Mutating a minibinder against a bacterial UPF0175 family protein

The starting design was a helical minibinder of 93 residues, modelled against a bacterial protein of the UPF0175 family.

Target sequence: MTTVQIELPDEVVTLIGSEQKVREEAKEALVLNLVRKGAISRAKAAELLGMSLWDLPQLLARYEIPWFHYRKLDVEADLEMLRRRRG

Starting binder: SKEAVKDAFLFLAFGYPKEAVEALKGVSAKEVAEELREVLKRLPEKVRKQIMEIVDMLVKGADPDEIMRLFRKYAEEDKEDYFKLFRELKKLR

Predicted starting complex, target first:
């Protein structure tokens, strides 16, 4: 686990609502951007975010990431994680 | 079993129709309908019929590519109802 410190304009923190909410949304956005770029699978994103796989489709839709689209490199990692089904 | 039904729909949700068919190997459509009864009650009749069509295809081992195409079509047409399906399946024990 690594902590990264960044400076943000005060207005960004205010618009999001709190420092805690900024931390949560930044982690979520960064991980999902890795999915968008094809760097990780959708199942890996759920693991990194510590969320249930059942909740991921709605999250992906909120970020406008097609949840049925995946690349060849996703398949084996997704299937291993889905077969383990760590809820 | 409930676990087999949950596995099948989880595989479908992530685009793995072959694995979804395999998860329901040896399971009847009647058994799946019984396991899903409470889940389906919370969904519109249109979506319930779509889900049971997909279930019938899964249990008879229809072409996985056709199953996926149809499930994707239905889910994209009624995203909120299918998100509700997934939330209800998460609760299913």
């Amino acid at each position: 686990m690594t902590t990264v410190q960044i400076e943000l304009p005060d207005e960004v923190v205010t618009l999001i609502g709190s420092e805690q909410k900024v931390r949560e949304e930044a982690k979520e956005a960064l991980v999902l951007n890795l999915v968008r770029k094809g760097a990780i699978s959708r199942a890996k994103a759920a693991e990194l975010l510590g969320m249930s796989l059942w909740d991921l489709p709605q999250l992906l839709a909120r970020y406008e990431i097609p949840w049925f689209h995946y690349r060849k490199l996703d398949v084996e990692a997704d299937l291993e994680m889905l077969r383990r089904r760590r809820g | 079993s409930k676990e087999a039904v949950k596995d099948a729909f989880l595989f479908l949700a992530f685009g793995y129709p072959k694995e979804a068919v395999e998860a329901l190997k040896g399971v009847s459509a009647k058994e799946v309908a019984e396991e899903l009864r409470e889940v389906l009650k919370r969904l519109p009749e249109k979506v319930r019929k779509q889900i049971m069509e997909i279930v019938d295809m899964l249990v008879k081992g229809a072409d996985p590519d056709e199953i996926m195409r149809l499930f994707r079509k239905y889910a994209e047409e009624d995203k909120e109802d299918y998100f509700k399906l997934f939330r209800e399946l998460k609760k299913l024990r």

The binder's first helix and the following loop laid Leu10, Phe11, Phe14 and Tyr16 across a largely hydrophobic surface that included target Leu53, Trp54, Leu79 and Leu82. Its fifth helix gathered around target Phe68, while its sixth ran along the target helix bearing Trp54, Asp55 and Pro57.

All structures and outcomes here were computed, and none was measured in an experiment. Each round mutated the best design so far, called the reference, and was compared with it.

1. The first round put isoleucine in place of Leu89, a sixth-helix residue resting against target Trp54. Predicted affinity fell. The mutant could not be placed reliably on the target, so its contacts were unknown, though isoleucine branches close to the backbone and may have fitted this helical site poorly.

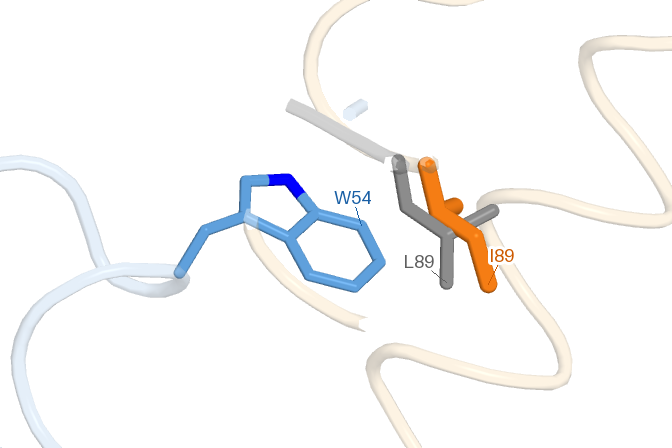
Isoleucine in place of Leu89 beside target Trp54, with the old side chain gray, the new one orange and target residues blue. Throughout, dashed lines are the polar contacts of just the one model drawn; the text goes by what most predictions agree on, which may be fewer bonds.

2. Next came methionine in place of Leu89, at the same contact with target Trp54. Predicted affinity held about level, and the reference kept leucine. Methionine also lay against the tryptophan, suggesting that a flexible hydrophobic chain without isoleucine's early branch could do the same job.

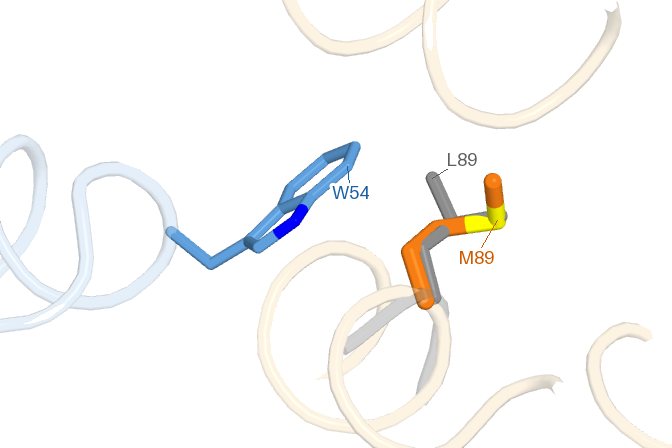
Methionine in place of Leu89, next to target Trp54.

3. Tyrosine went in place of Phe14, which sat in the first helix among target Arg42, Leu53, Leu56 and Leu82 and made a backbone hydrogen bond to that arginine. Predicted affinity rose, making this the reference. Tyrosine kept the backbone bond, touched target Ala43 and added a hydrogen bond to the backbone of target Leu53. Its hydroxyl probably supplied a polar anchor while the ring preserved most of the packing.

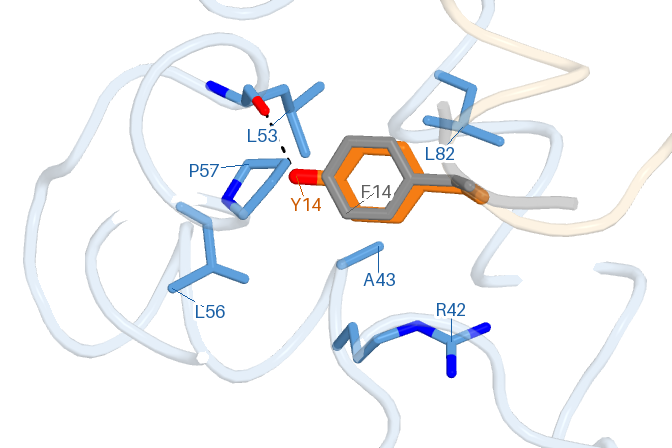
Tyrosine in place of Phe14, among target Arg42, Ala43, Leu53, Leu56, Pro57 and Leu82.

4. In the sixth helix, valine was tried in place of Lys90, which touched target Ser52 and Trp54 and formed a salt bridge with Asp55. The result was a steep fall in predicted affinity. Valine reached only the tryptophan, and salt bridges from binder Glu3 and Asp7 to target Arg85 also vanished. Lost charge pairing was a likely cause.

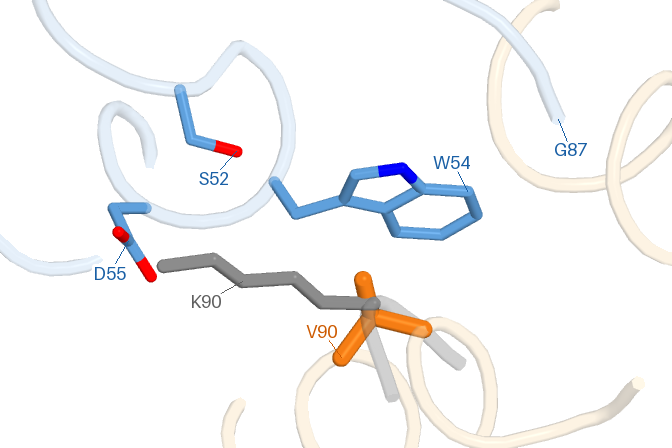
Valine in place of Lys90, near target Ser52, Trp54 and Asp55.

5. This round put isoleucine in place of both Leu10 and Tyr14. The leucine had touched target Leu53, Trp54, Leu82 and Arg85, while the tyrosine bonded to target Arg42 and Leu53. Predicted affinity fell sharply, and no dependable bound arrangement emerged. The first helix may have lost its fit, but neither mutation could be blamed individually.

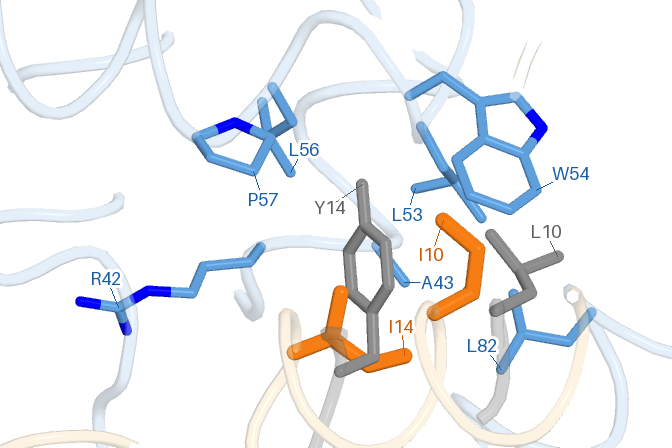
Isoleucine in place of Leu10 and Tyr14, with target residues including Arg42, Leu53, Trp54 and Leu82.

6. Glutamine in place of Tyr14, the ring beside target Arg42 and Leu53, came with phenylalanine in place of Glu76, a fifth-helix residue that grazed target Phe68. Together they brought a large fall in predicted affinity and left the binder's placement uncertain. Losing the aromatic ring at position 14 was a plausible cause, though the other mutation may have contributed.

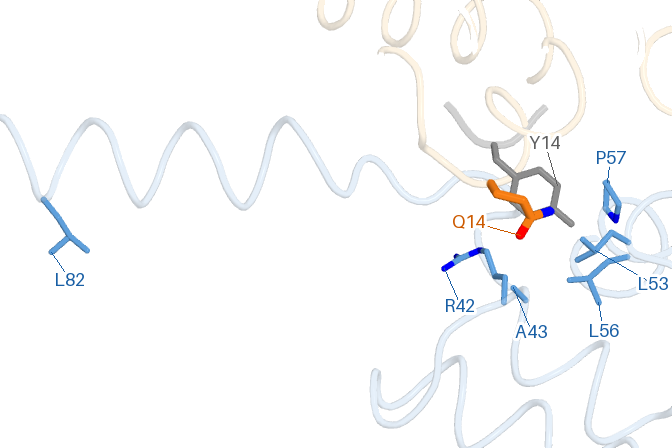
Glutamine in place of Tyr14, near target Arg42, Ala43, Leu53 and Leu82.

7. Valine was introduced in place of Tyr16, a loop residue that lay against target Lys72, Val75, Asp78, Leu79 and Leu82 and hydrogen-bonded to the aspartate. Predicted affinity scarcely moved, and tyrosine stayed in the reference. Valine touched only target Leu79, so the lost contacts mattered surprisingly little. New links from binder Ala13 to target Tyr70 and from binder Glu19 to target Arg83 may have compensated.

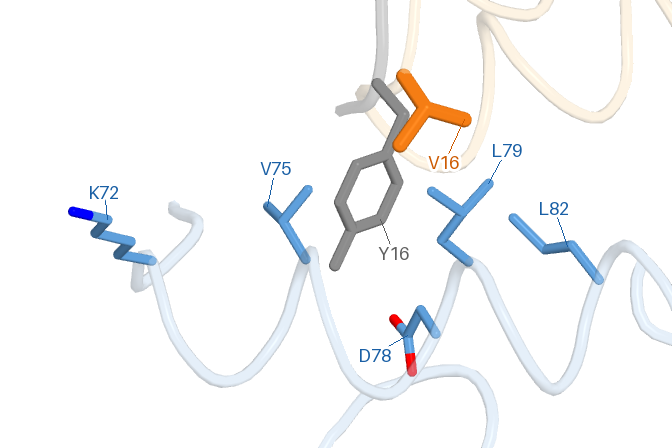
Valine in place of Tyr16, facing target Lys72, Val75, Asp78, Leu79 and Leu82.

8. The fifth helix received leucine in place of Phe71 and aspartate in place of Glu76. Both original residues met target Phe68, the glutamate only faintly. Predicted affinity fell. Leucine maintained its contact, aspartate had no lasting partner, and binder Phe83 and Phe86 parted from target Pro57. The smaller side chains may have shifted the binder's seating, although their effects were not separated.

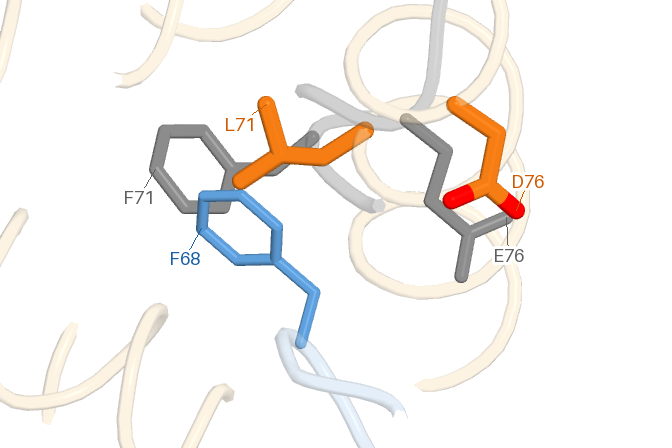
Leucine in place of Phe71 and aspartate in place of Glu76, around target Phe68.

9. Glutamate in place of Arg72, another fifth-helix neighbour of target Phe68, was paired with serine in place of Arg93, the binder's last residue, which had no consistent target contact. Predicted affinity rose, and both mutations entered the reference. Glutamate still met the phenylalanine, serine remained free, and binder Ala13 gained a backbone hydrogen bond to target Arg42. Contacts at the mutated sites did not explain the gain.

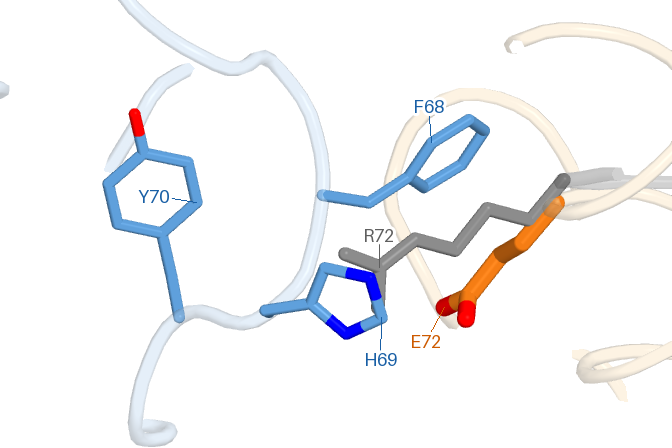
Glutamate in place of Arg72, alongside target Phe68, His69 and Tyr70.

10. Valine went in place of Glu19, which touched target Leu79 from the second helix, and lysine in place of Glu76, now settled against target Phe68. Predicted affinity fell a long way. Valine kept its contact, but lysine did not, and binder Ala13 and Tyr14 lost their backbone bonds to target Arg42. Either mutation, or their combined shift toward positive charge, could have unsettled the interface.

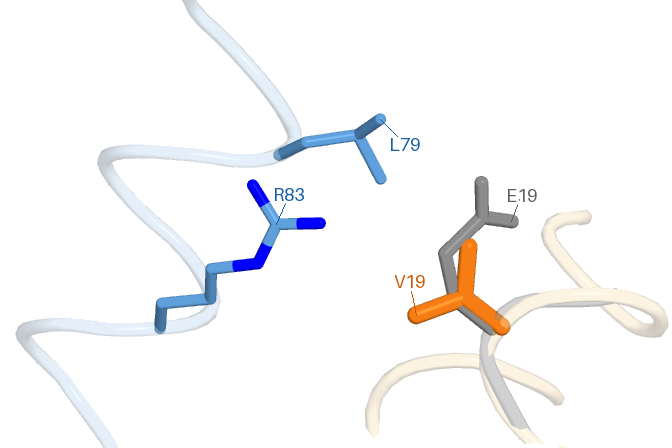
Valine in place of Glu19, near target Leu79 and Arg83.

11. Methionine in place of Glu72, beside target Phe68, accompanied arginine in place of Lys90, the partner of target Trp54 and Asp55. A fall in predicted affinity followed. Arginine preserved both the packing and the salt bridge, and methionine reached target His69 as well as Phe68, so the contacts offered no clear explanation.

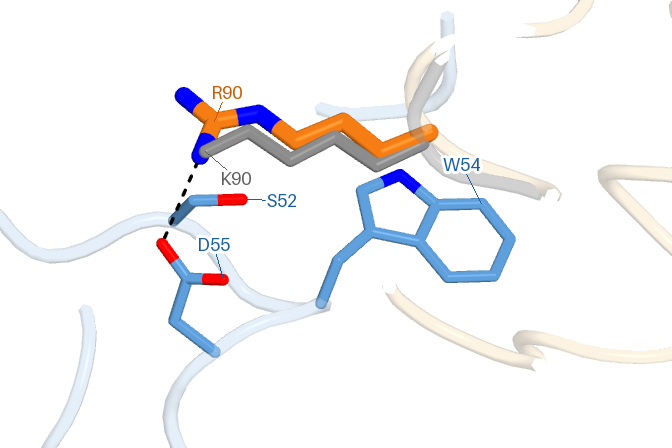
Arginine in place of Lys90, with target Ser52, Trp54 and Asp55.

12. Phenylalanine in place of Tyr14 restored the starting residue at the site bonded to target Arg42 and Leu53. Predicted affinity fell heavily. The ring still nestled into the target, but the hydrogen bond to the Leu53 backbone and the contact with Ala43 were gone, as were some binder contacts with target Arg85. Together with round 3, this pointed to the value of the hydroxyl.

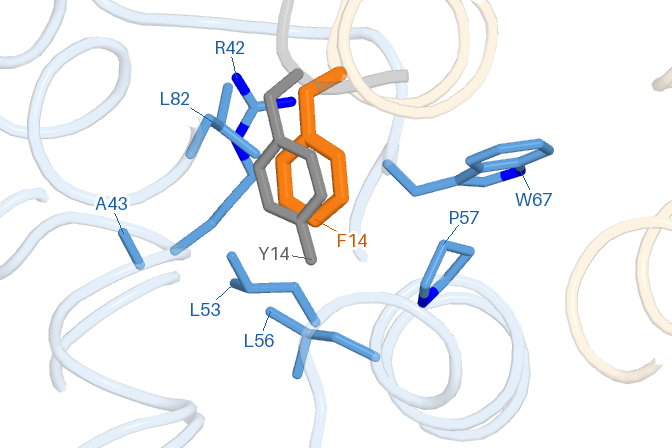
Phenylalanine in place of Tyr14, among target residues including Arg42, Ala43, Leu53 and Trp67.

13. Valine in place of Ala75, which faced target Trp67 and Phe68 from the fifth helix, was combined with phenylalanine in place of Tyr82, a sixth-helix residue without a stable target contact. Predicted affinity rose substantially, and the pair was carried forward. The new valine touched only target Phe68, and the phenylalanine stayed off the interface. Target Trp67 exchanged its contact with binder Phe86 for packing against Tyr14 and a backbone hydrogen bond with Ala13. Either or both mutations may have helped that target loop settle.

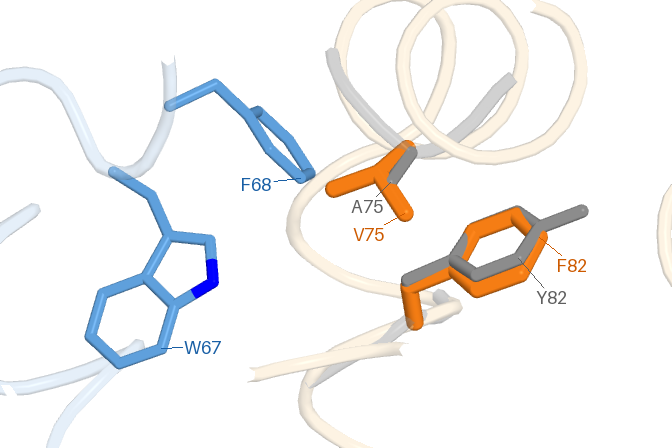
Valine in place of Ala75 and phenylalanine in place of Tyr82, shown with target Trp67 and Phe68.

14. Tyrosine was tested in place of Phe86, a sixth-helix ring lying against target Trp54 and Pro57. There was a large fall in predicted affinity. Tyrosine retained target Trp54 but traded Pro57 for Trp67, which lost its contact with binder Tyr14. The added hydroxyl found no hydrogen-bond partner on the target and may have disturbed a snug hydrophobic site.

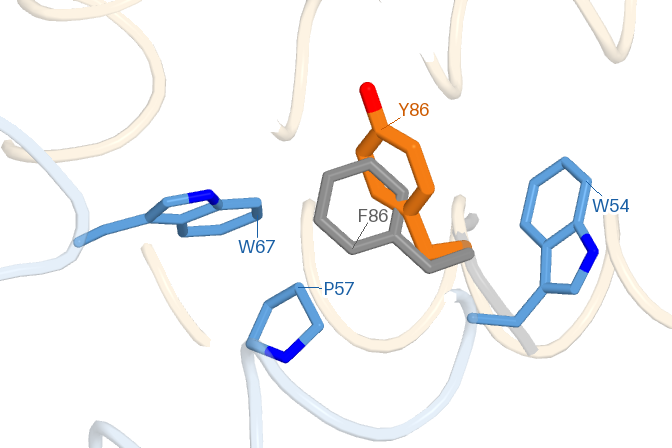
Tyrosine in place of Phe86, beside target Trp54, Pro57 and Trp67.

15. Glutamine went in place of Leu10, which target Leu53, Trp54, Leu82 and Arg85 surrounded. Predicted affinity fell steeply. Glutamine hydrogen-bonded to the arginine but lost target Leu53, while binder Phe11 and Tyr14 also shed contacts. The new bond apparently could not repay the cost of putting a polar amide among hydrophobic side chains.

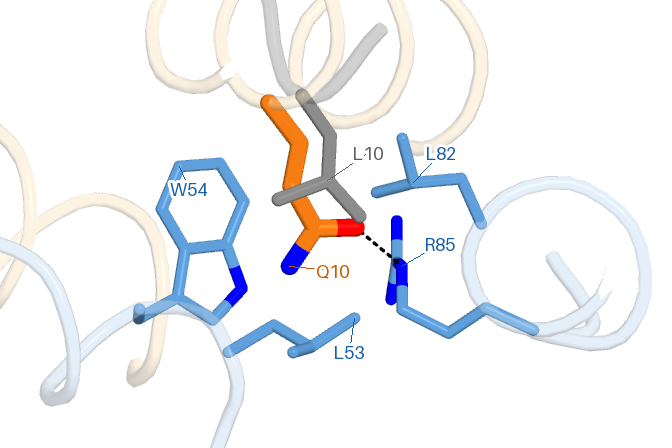
Glutamine in place of Leu10, amid target Leu53, Trp54, Leu82 and Arg85.

16. Arginine in place of Glu76 reversed a charge next to target Phe68. Predicted affinity fell, leaving the reference unchanged. Arginine formed a hydrogen bond to target His69 but no longer lay against Phe68, suggesting that glutamate's fit or charge suited this site better.

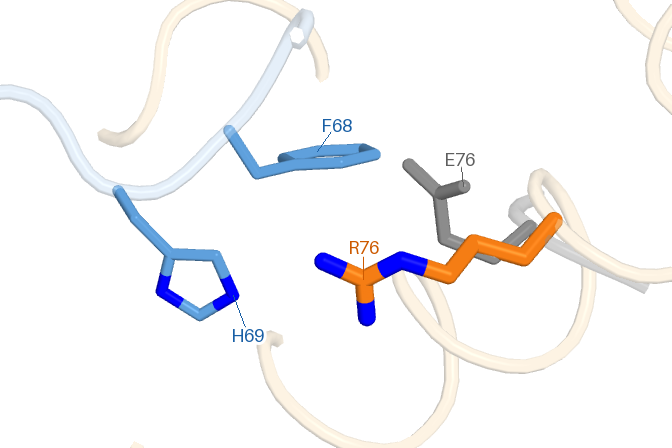
Arginine in place of Glu76, near target Phe68 and His69.

The best design was the reference from round 13, whose predicted affinity stood far above that of the start and whose interface was modelled with confidence. It carried tyrosine in place of Phe14, glutamate in place of Arg72, valine in place of Ala75, phenylalanine in place of Tyr82 and serine in place of Arg93.

Final binder: SKEAVKDAFLFLAYGYPKEAVEALKGVSAKEVAEELREVLKRLPEKVRKQIMEIVDMLVKGADPDEIMRLFEKYVEEDKEDFFKLFRELKKLS

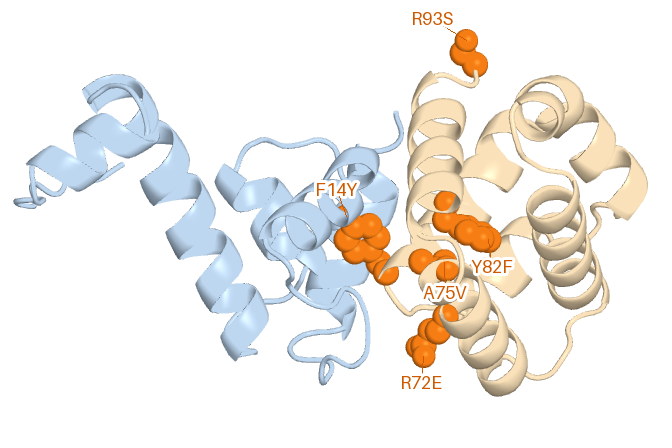
The final complex, with the target pale blue, the binder pale orange and side chains that differ from the start as orange spheres.

Against this target, the predictions favored hydrophobic packing secured by well-placed polar groups. The clearest preference was for tyrosine at binder position 14, with a ring for packing and a hydroxyl to reach the backbone of target Leu53. Around target Trp54, they favored binder Leu10, Phe86, leucine or methionine at 89, and Lys90 paired with target Asp55. Binder position 16 was more forgiving, accepting valine as well as tyrosine.

Around target Phe68, the favored binder had Phe71, Glu72, Val75 and Glu76. That evidence was less direct, since the gains at 72 and 75 came with mutations at 93 and 82, and only position 76 was tested alone.

The predictions argued against glutamine at binder position 10, tyrosine at 86, isoleucine at 89, valine at 90 and arginine at 76, and against giving up Tyr14. A new hydrogen bond was not enough by itself: at positions 10 and 76 it came at the expense of packing and predicted affinity fell, whereas the favored tyrosine at 14 added its bond while staying well packed.